Scientist: A tyrosine sits beside a tryptophan in a loop of our target, the MOSC domain-containing protein YiiM from Verrucomicrobiae. A 90-residue helical minibinder is modelled against that site.

The target is MQILHIYISPEHNYFGHHGQPPGESPAQEVETVECVAGKGLVGDRFFDFKEKYKGQVTFFAHEVYERLCEEFQAMGVSPSVFRRNIITKGVNLNDLVGEEFEIQGVRFKGTEECKPCYWMDQALAPGAEAAMKGNGGLRAQILRSGLLKRG

The starting binder is NELADETDHNLEQLVNIARDIKYTQDEEDYQELKKMAFPRLDFLLKRFGDPELAELIEKLKNAKTKEDFAKYIEEFKKAGLRAEKAEEEQ

Computed backbone of the complex, before any changes:
């Protein structure tokens, strides 16, 4: 498994409409992020959201991003439009639902598949929300704190 | 449990909707985002039956600006989290 991108979204995450220049991207791409057990990612809007929150961190497969962009001919669309934190390569994220796993010394429990965002058709293309069904990404809890970095 | 998971899902989406409303400059996007918010608000009102949530829904229906709408969604989220915590402690 490789980490290709790390995104955090402190406050603003508006994506606009497909086919127009994006305004300000609300997601910040970072090289490293601090993962805090039981709480989430430092600097992210869901950090310390509630006790035992199932979405302390989210993962999305770069392979799904590539497939959707090809399917919908979506040129110049950033992986951040999916509003996920960690963009992965070389792992089947659905296999991690209900499983503990470790990345770079940080320990996670996969909690459930992410549901597609309500805004996907506007942000990517008509039909994008339906096309993500079954491949929306992975929600997880952090069991052991540490730093994640791209690579 | 499944009801707690659905509650988290609705609260999470309201956070995201409120922020999208706050920053959109497009009136059609604002109206579509408002339309997306109300089913989630209704779910949470039915889930907890809290009069504070009912009052906030009336403020949301009558909000004159997107800034006020987003503000009342944040108040609703906080009230929903309080109601959930109180239920867990019963």
């Amino acid at each position: 498994m490789q980490i290709l991108h790390i995104y955090i979204s402190p406050e603003h995450n508006y994506f606009g409409h497909h086919g127009q220049p994006p305004g300000e991207s609300p997601a910040q791409e970072v090289e490293t992020v601090e993962c805090v057990a039981g709480k989430g990612l430092v600097g992210d809007r869901f950090f310390d959201f509630k006790e035992k929150y199932k979405g302390q961190v989210t993962f999305f497969a770069h392979e799904v991003y590539e497939r959707l962009c090809e399917e919908f001919q979506a040129m110049g669309v950033s992986p951040s439009v999916f509003r996920r934190n960690i963009i992965t390569k070389g792992v089947n994220l659905n296999d991690l639902v209900g499983e503990e796993f470790e990345i770079q010394g940080v320990r996670f429990k996969g909690t459930e598949e992410c549901k597609p965002c309500y805004w996907m058709d506007q942000a990517l293309a008509p039909g994008a929300e339906a096309a993500m069904k079954g491949n929306g990404g992975l929600r997880a809890q952090i069991l052991r704190s540490g730093l994640l970095k791209r690579g | 449990n499944e009801l707690a998971d659905e509650t988290d899902h609705n609260l999470e989406q309201l956070v995201n909707i409120a922020r999208d409303i706050k920053y959109t400059q497009d009136e059609e996007d604002y109206q579509e985002l408002k339309k997306m918010a109300f089913p989630r608000l209704d779910f949470l009102l039915k889930r907890f039956g809290d009069p504070e949530l009912a009052e906030l829904i009336e403020k949301l229906k009558n909000a004159k600006t997107k800034e006020d709408f987003a503000k009342y969604i944040e108040e609703f989220k906080k009230a929903g989290l309080r109601a959930e915590k109180a239920e867990e402690e019963q």

Colleague: All structures and binding effects here come from computer modelling, not measurement. Each round is compared with the reference, the best design so far.

Scientist: Suppose the binder carried aspartate 8 to glutamate and aspartate 20 to proline. Would it bind more poorly?

Colleague: Yes, that is the prediction. In helix 1, Asp8 forms a salt bridge with target Lys50, while Asp20 pairs with target Arg83 and hydrogen-bonds to Tyr118. The variant cannot be placed reliably. Proline probably disrupts the helix, though this round doesn't separate the swaps.

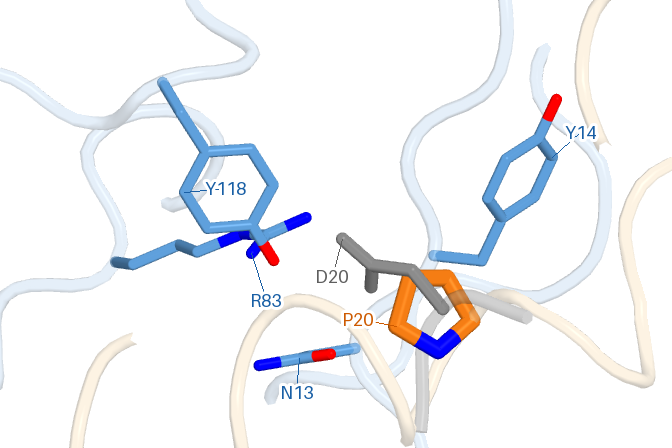
Aspartate 20 to proline, overlaid on the reference pose, with the old side chain gray, the new orange, and target residues including Arg83 and Tyr118 blue. In every panel, a dashed line is a polar contact in that particular model; the text follows the consensus of the predictions, so the two can differ.

Scientist: Gain, loss or no change from aspartate 8 to glutamate with aspartate 29 to methionine?

Colleague: A predicted gain, making this the reference. The longer Glu8 keeps the bridge to target Lys50, adds one to Arg139 and rests against Tyr53, despite nearing negative Glu112. In helix 2, Met29 gives up hydrogen bonds to target Tyr14 and His17 but stays against Trp119. Either swap could be responsible.

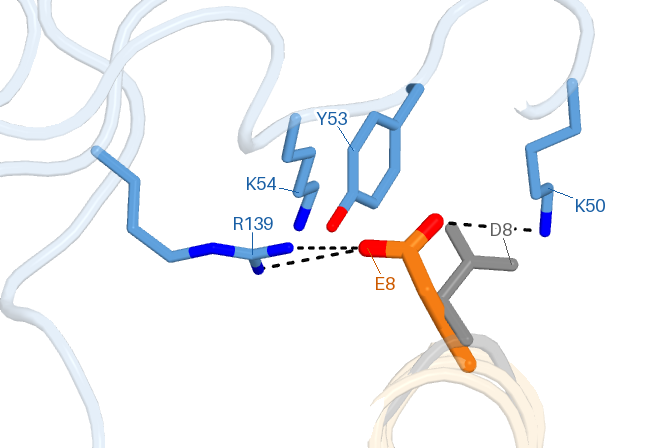
Aspartate 8 to glutamate, with target Lys50, Tyr53 and Arg139.

Scientist: Where does tyrosine 23 to isoleucine belong: stronger binder, weaker binder or no change?

Colleague: Weaker, as modelled. Tyr23 in helix 1 lies against target Tyr14 and Pro26. Isoleucine keeps only Pro26, perhaps because it is too short to span both.

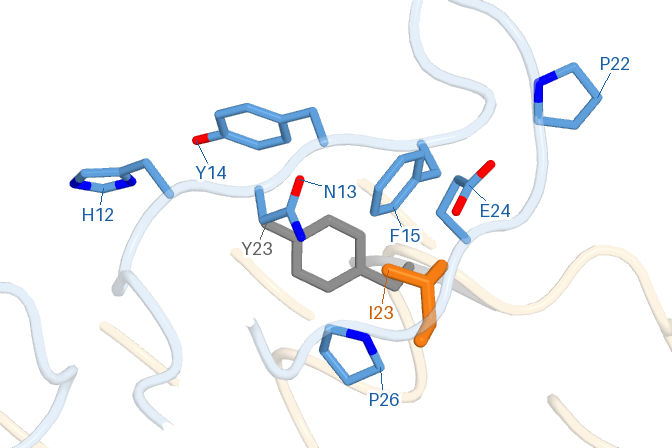
Tyrosine 23 to isoleucine, with target Tyr14, Phe15 and Pro26.

Scientist: Does tyrosine 23 to phenylalanine strengthen or weaken the complex?

Colleague: It greatly weakens the predicted complex, leaving no dependable binding arrangement. Only a hydroxyl is removed, and tyrosine's packing against target Tyr14 and Pro26 doesn't explain so large an effect.

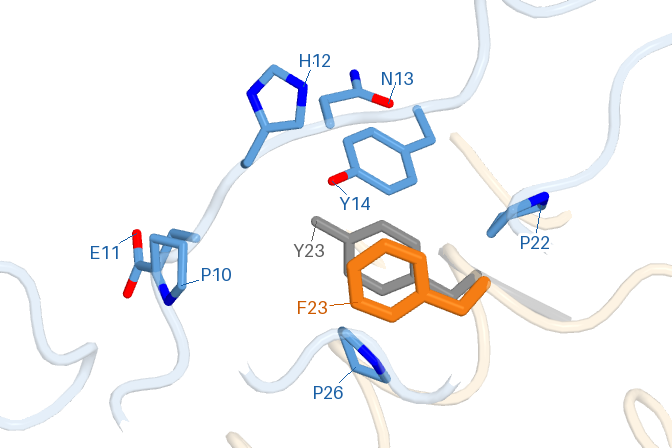
Tyrosine 23 to phenylalanine, overlaid on the reference pose, with target Tyr14 and Pro26.

Scientist: What happens to affinity with isoleucine 17 to valine?

Colleague: Predicted affinity holds about steady, and the reference keeps isoleucine. Both helix 1 residues touch target Tyr118 and make a backbone hydrogen bond with it, so the extra carbon seems dispensable.

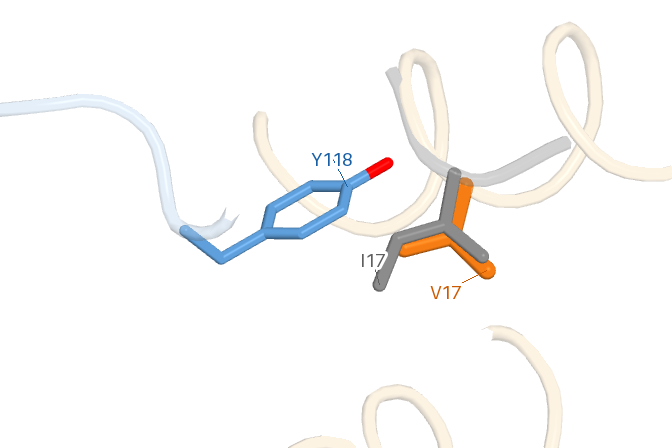
Isoleucine 17 to valine, with target Tyr118.

Scientist: Suppose we swap arginine 19 to isoleucine. A poorer binder?

Colleague: No, a far better one by prediction, and the new reference. Arg19 in helix 1 hydrogen-bonds to target Ser9 but brings positive charge close to Arg45 and Arg83. Isoleucine loses that bond, keeps packing against target Pro26 and Arg45, and adds Glu11. Relief from repulsion plausibly outweighs the lost bond.

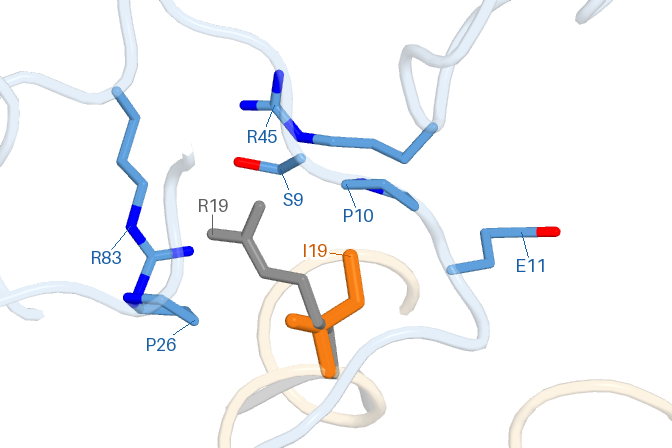
Arginine 19 to isoleucine, with target Glu11, Pro26, Arg45 and Arg83.

Scientist: Gain, loss or no change from tyrosine 23 to proline?

Colleague: A large computed loss. Tyr23 now nestles against target Phe15, Gln20, Ser25 and Pro26, whereas the variant has no trustworthy placement. Proline removes the ring and may also distort the end of helix 1.

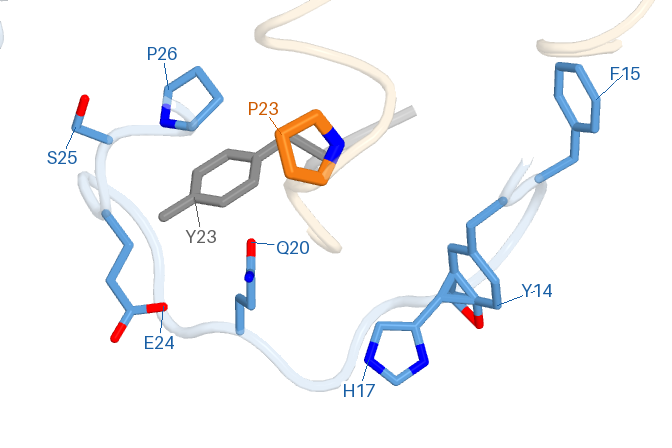
Tyrosine 23 to proline, with target Phe15, Gln20, Ser25 and Pro26.

Scientist: How would you sort isoleucine 19 to valine: stronger, weaker or unchanged?

Colleague: Weaker, in the prediction. Valine meets the same target residues, Glu11, Pro26 and Arg45, so the contacts offer no clear cause. It may fill the space less snugly.

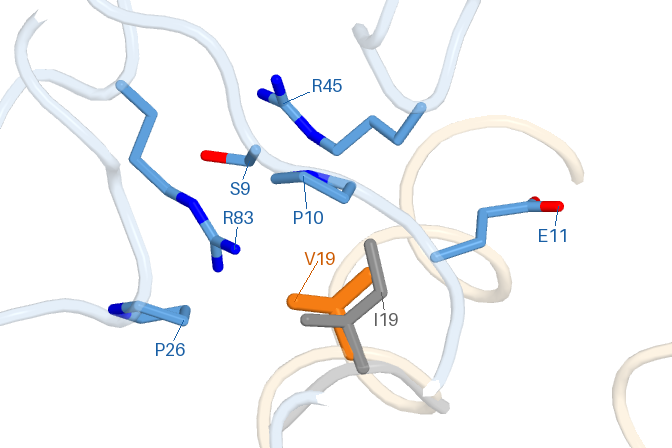
Isoleucine 19 to valine, with target Glu11, Pro26 and Arg45.

Scientist: Does asparagine 16 to glutamine strengthen or weaken the complex?

Colleague: It weakens the modelled complex. Both amides hydrogen-bond from helix 1 to target Arg45, and glutamine even adds contact with Arg83 and Tyr118. Its extra length might fit awkwardly, but the contacts don't show that.

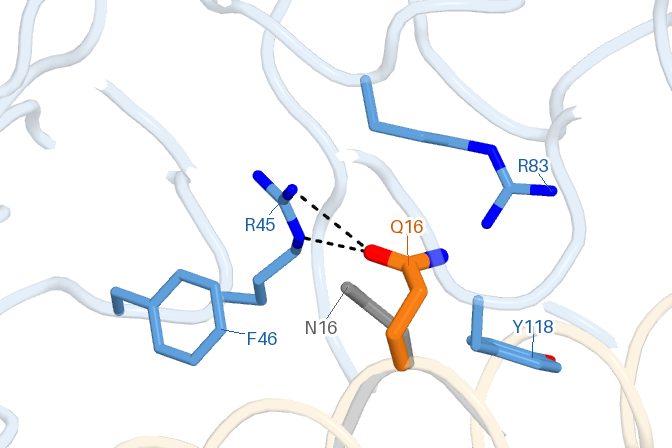
Asparagine 16 to glutamine, with target Arg45, Arg83 and Tyr118.

Scientist: What does glutamine 25 to asparagine do to affinity?

Colleague: Expected affinity stays about level, so glutamine remains. This binder loop residue trades packing against target Gly16 and His17 for contact with His18 and hydrogen bonds to the backbone of His17 and Gly19. The exchange appears roughly even.

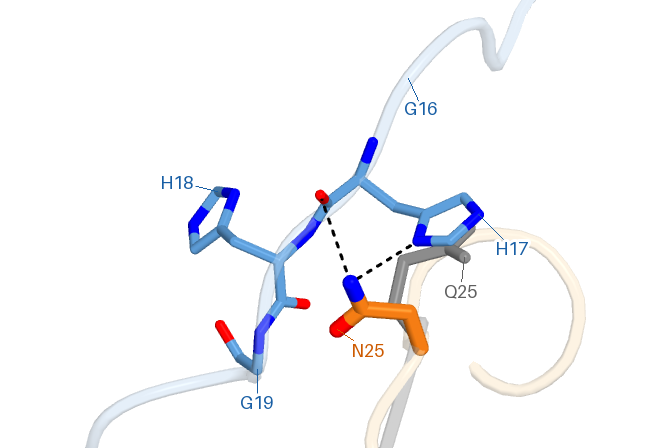
Glutamine 25 to asparagine, with target Gly16, His17, His18 and Gly19.

Scientist: Would lysine 85 to histidine make a poorer binder?

Colleague: Yes, it is predicted to be far poorer. Lys85 in helix 4 only grazes target Glu51, and histidine makes no lasting contact. Binder residues 19, 23 and 25 lose some packing elsewhere, but nothing local accounts for the size of the drop.

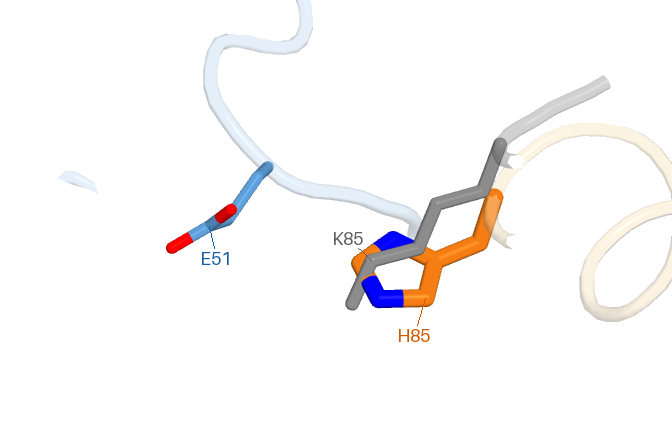
Lysine 85 to histidine, with target Glu51.

Scientist: Is leucine 33 to phenylalanine a gain, a loss or no change?

Colleague: A computed gain, carried forward as the reference. From helix 2, leucine touches only target Tyr118, while phenylalanine also reaches Gln20 and Trp119. The broader ring probably suits that aromatic pair. Binder Asn16 and Asp20 also settle against Tyr118.

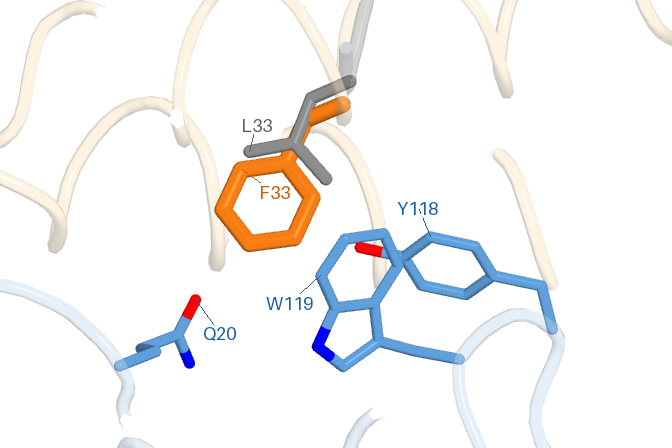
Leucine 33 to phenylalanine, with target Gln20, Tyr118 and Trp119.

Scientist: Sort glutamate 12 to phenylalanine together with asparagine 16 to glutamate: stronger, weaker or unchanged?

Colleague: Much weaker, as predicted. In helix 1, Phe12 touches target Phe46 and Cys117 but forfeits glutamate's salt bridge to Arg139 and hydrogen bond to Tyr53. Glu16 gains bridges to target Arg45 and Arg83, and the binder shifts. Losing Glu12's polar anchors may be costly, but neither swap is tested alone.

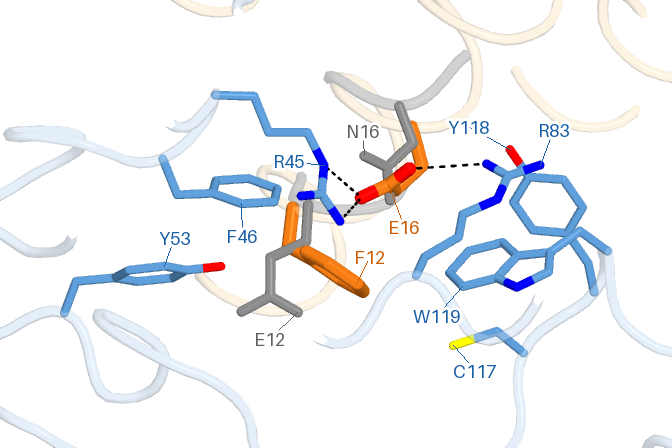
Glutamate 12 to phenylalanine and asparagine 16 to glutamate, with target Arg45, Phe46, Tyr53 and Arg83.

Scientist: Does glutamine 13 to isoleucine strengthen or weaken the complex?

Colleague: Neither appreciably, in the model, and the reference stands. This helix 1 position loses its hydrogen bond to the backbone of target Tyr118 but still leans on that residue. The bond may matter little, or new packing elsewhere may compensate.

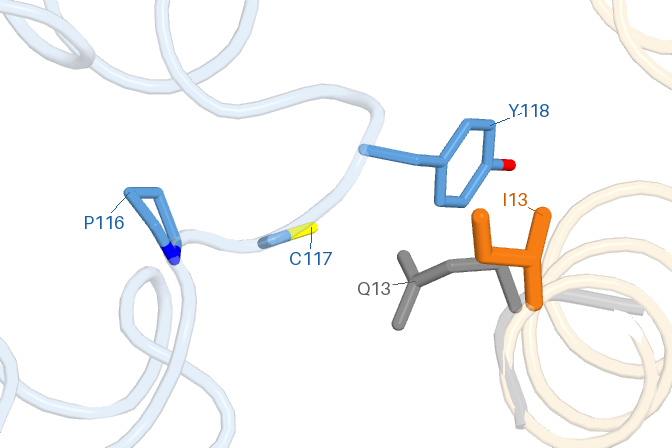
Glutamine 13 to isoleucine, with target Pro116, Cys117 and Tyr118.

Scientist: What happens to affinity with asparagine 16 to tryptophan?

Colleague: Computed affinity falls. Tryptophan presses against target Phe46, Arg83 and Tyr118 and gains a backbone hydrogen bond with Tyr118, but the bond to Arg45 disappears and the binder moves. As with glutamine, a larger residue seems to fit less well.

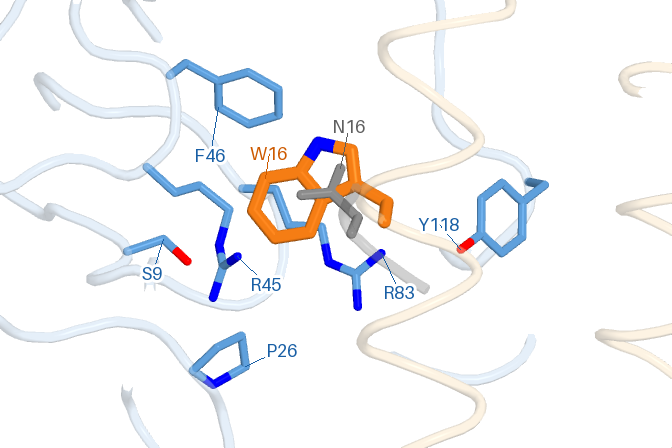
Asparagine 16 to tryptophan, with target Arg45, Phe46, Arg83 and Tyr118.

Scientist: Suppose glutamine 25 to threonine came with phenylalanine 33 to leucine. Would binding be poorer?

Colleague: Yes, it is expected to be. Gln25 rests against target His18, whereas threonine merely brushes His18 and Gly19. Leu33 keeps target Tyr118 but loses Gln20 and Trp119. That reverses an earlier gain and probably contributes, though threonine's share is unknown.

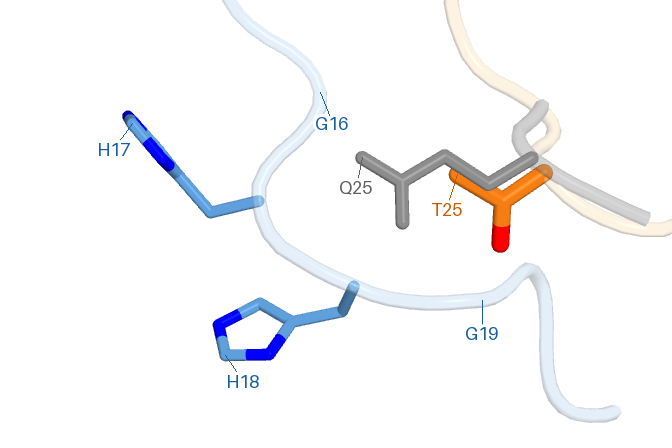
Glutamine 25 to threonine, with target His17, His18 and Gly19.

Scientist: Which design comes out best overall?

Colleague: The one carrying Glu8, Ile19, Met29 and Phe33. It is predicted to bind far better than the start, with a confidently modelled interface.

Its sequence is NELADETEHNLEQLVNIAIDIKYTQDEEMYQEFKKMAFPRLDFLLKRFGDPELAELIEKLKNAKTKEDFAKYIEEFKKAGLRAEKAEEEQ

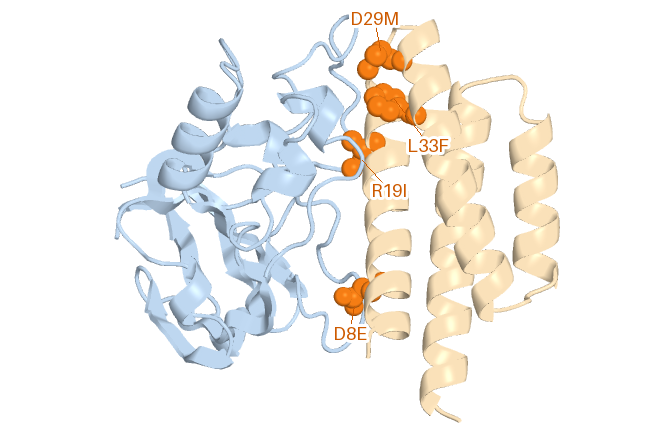
The whole final complex, with the target pale blue, the binder pale orange and side chains differing from the start as orange spheres.

Scientist: So what does this target want from a binder?

Colleague: The predictions favor acidic residues along helix 1 facing the target's positive charges: Glu8 by Lys50 and Arg139, Glu12 by Arg139, and Asp20 by Arg83, although these positions change only in paired swaps. They favor a compact asparagine at binder position 16, isoleucine over arginine or valine at 19, and tyrosine at 23. On helix 2, they favor phenylalanine at 33 against target Tyr118 and Trp119, flanked by binder Met29 and Met36.

Binder positions 13, 17 and 25 tolerate the single swaps tried. The predictions argue against proline in helix 1, extra bulk at 16 and positive charge at 19, and they prefer lysine to histidine at 85, for reasons the contacts leave open.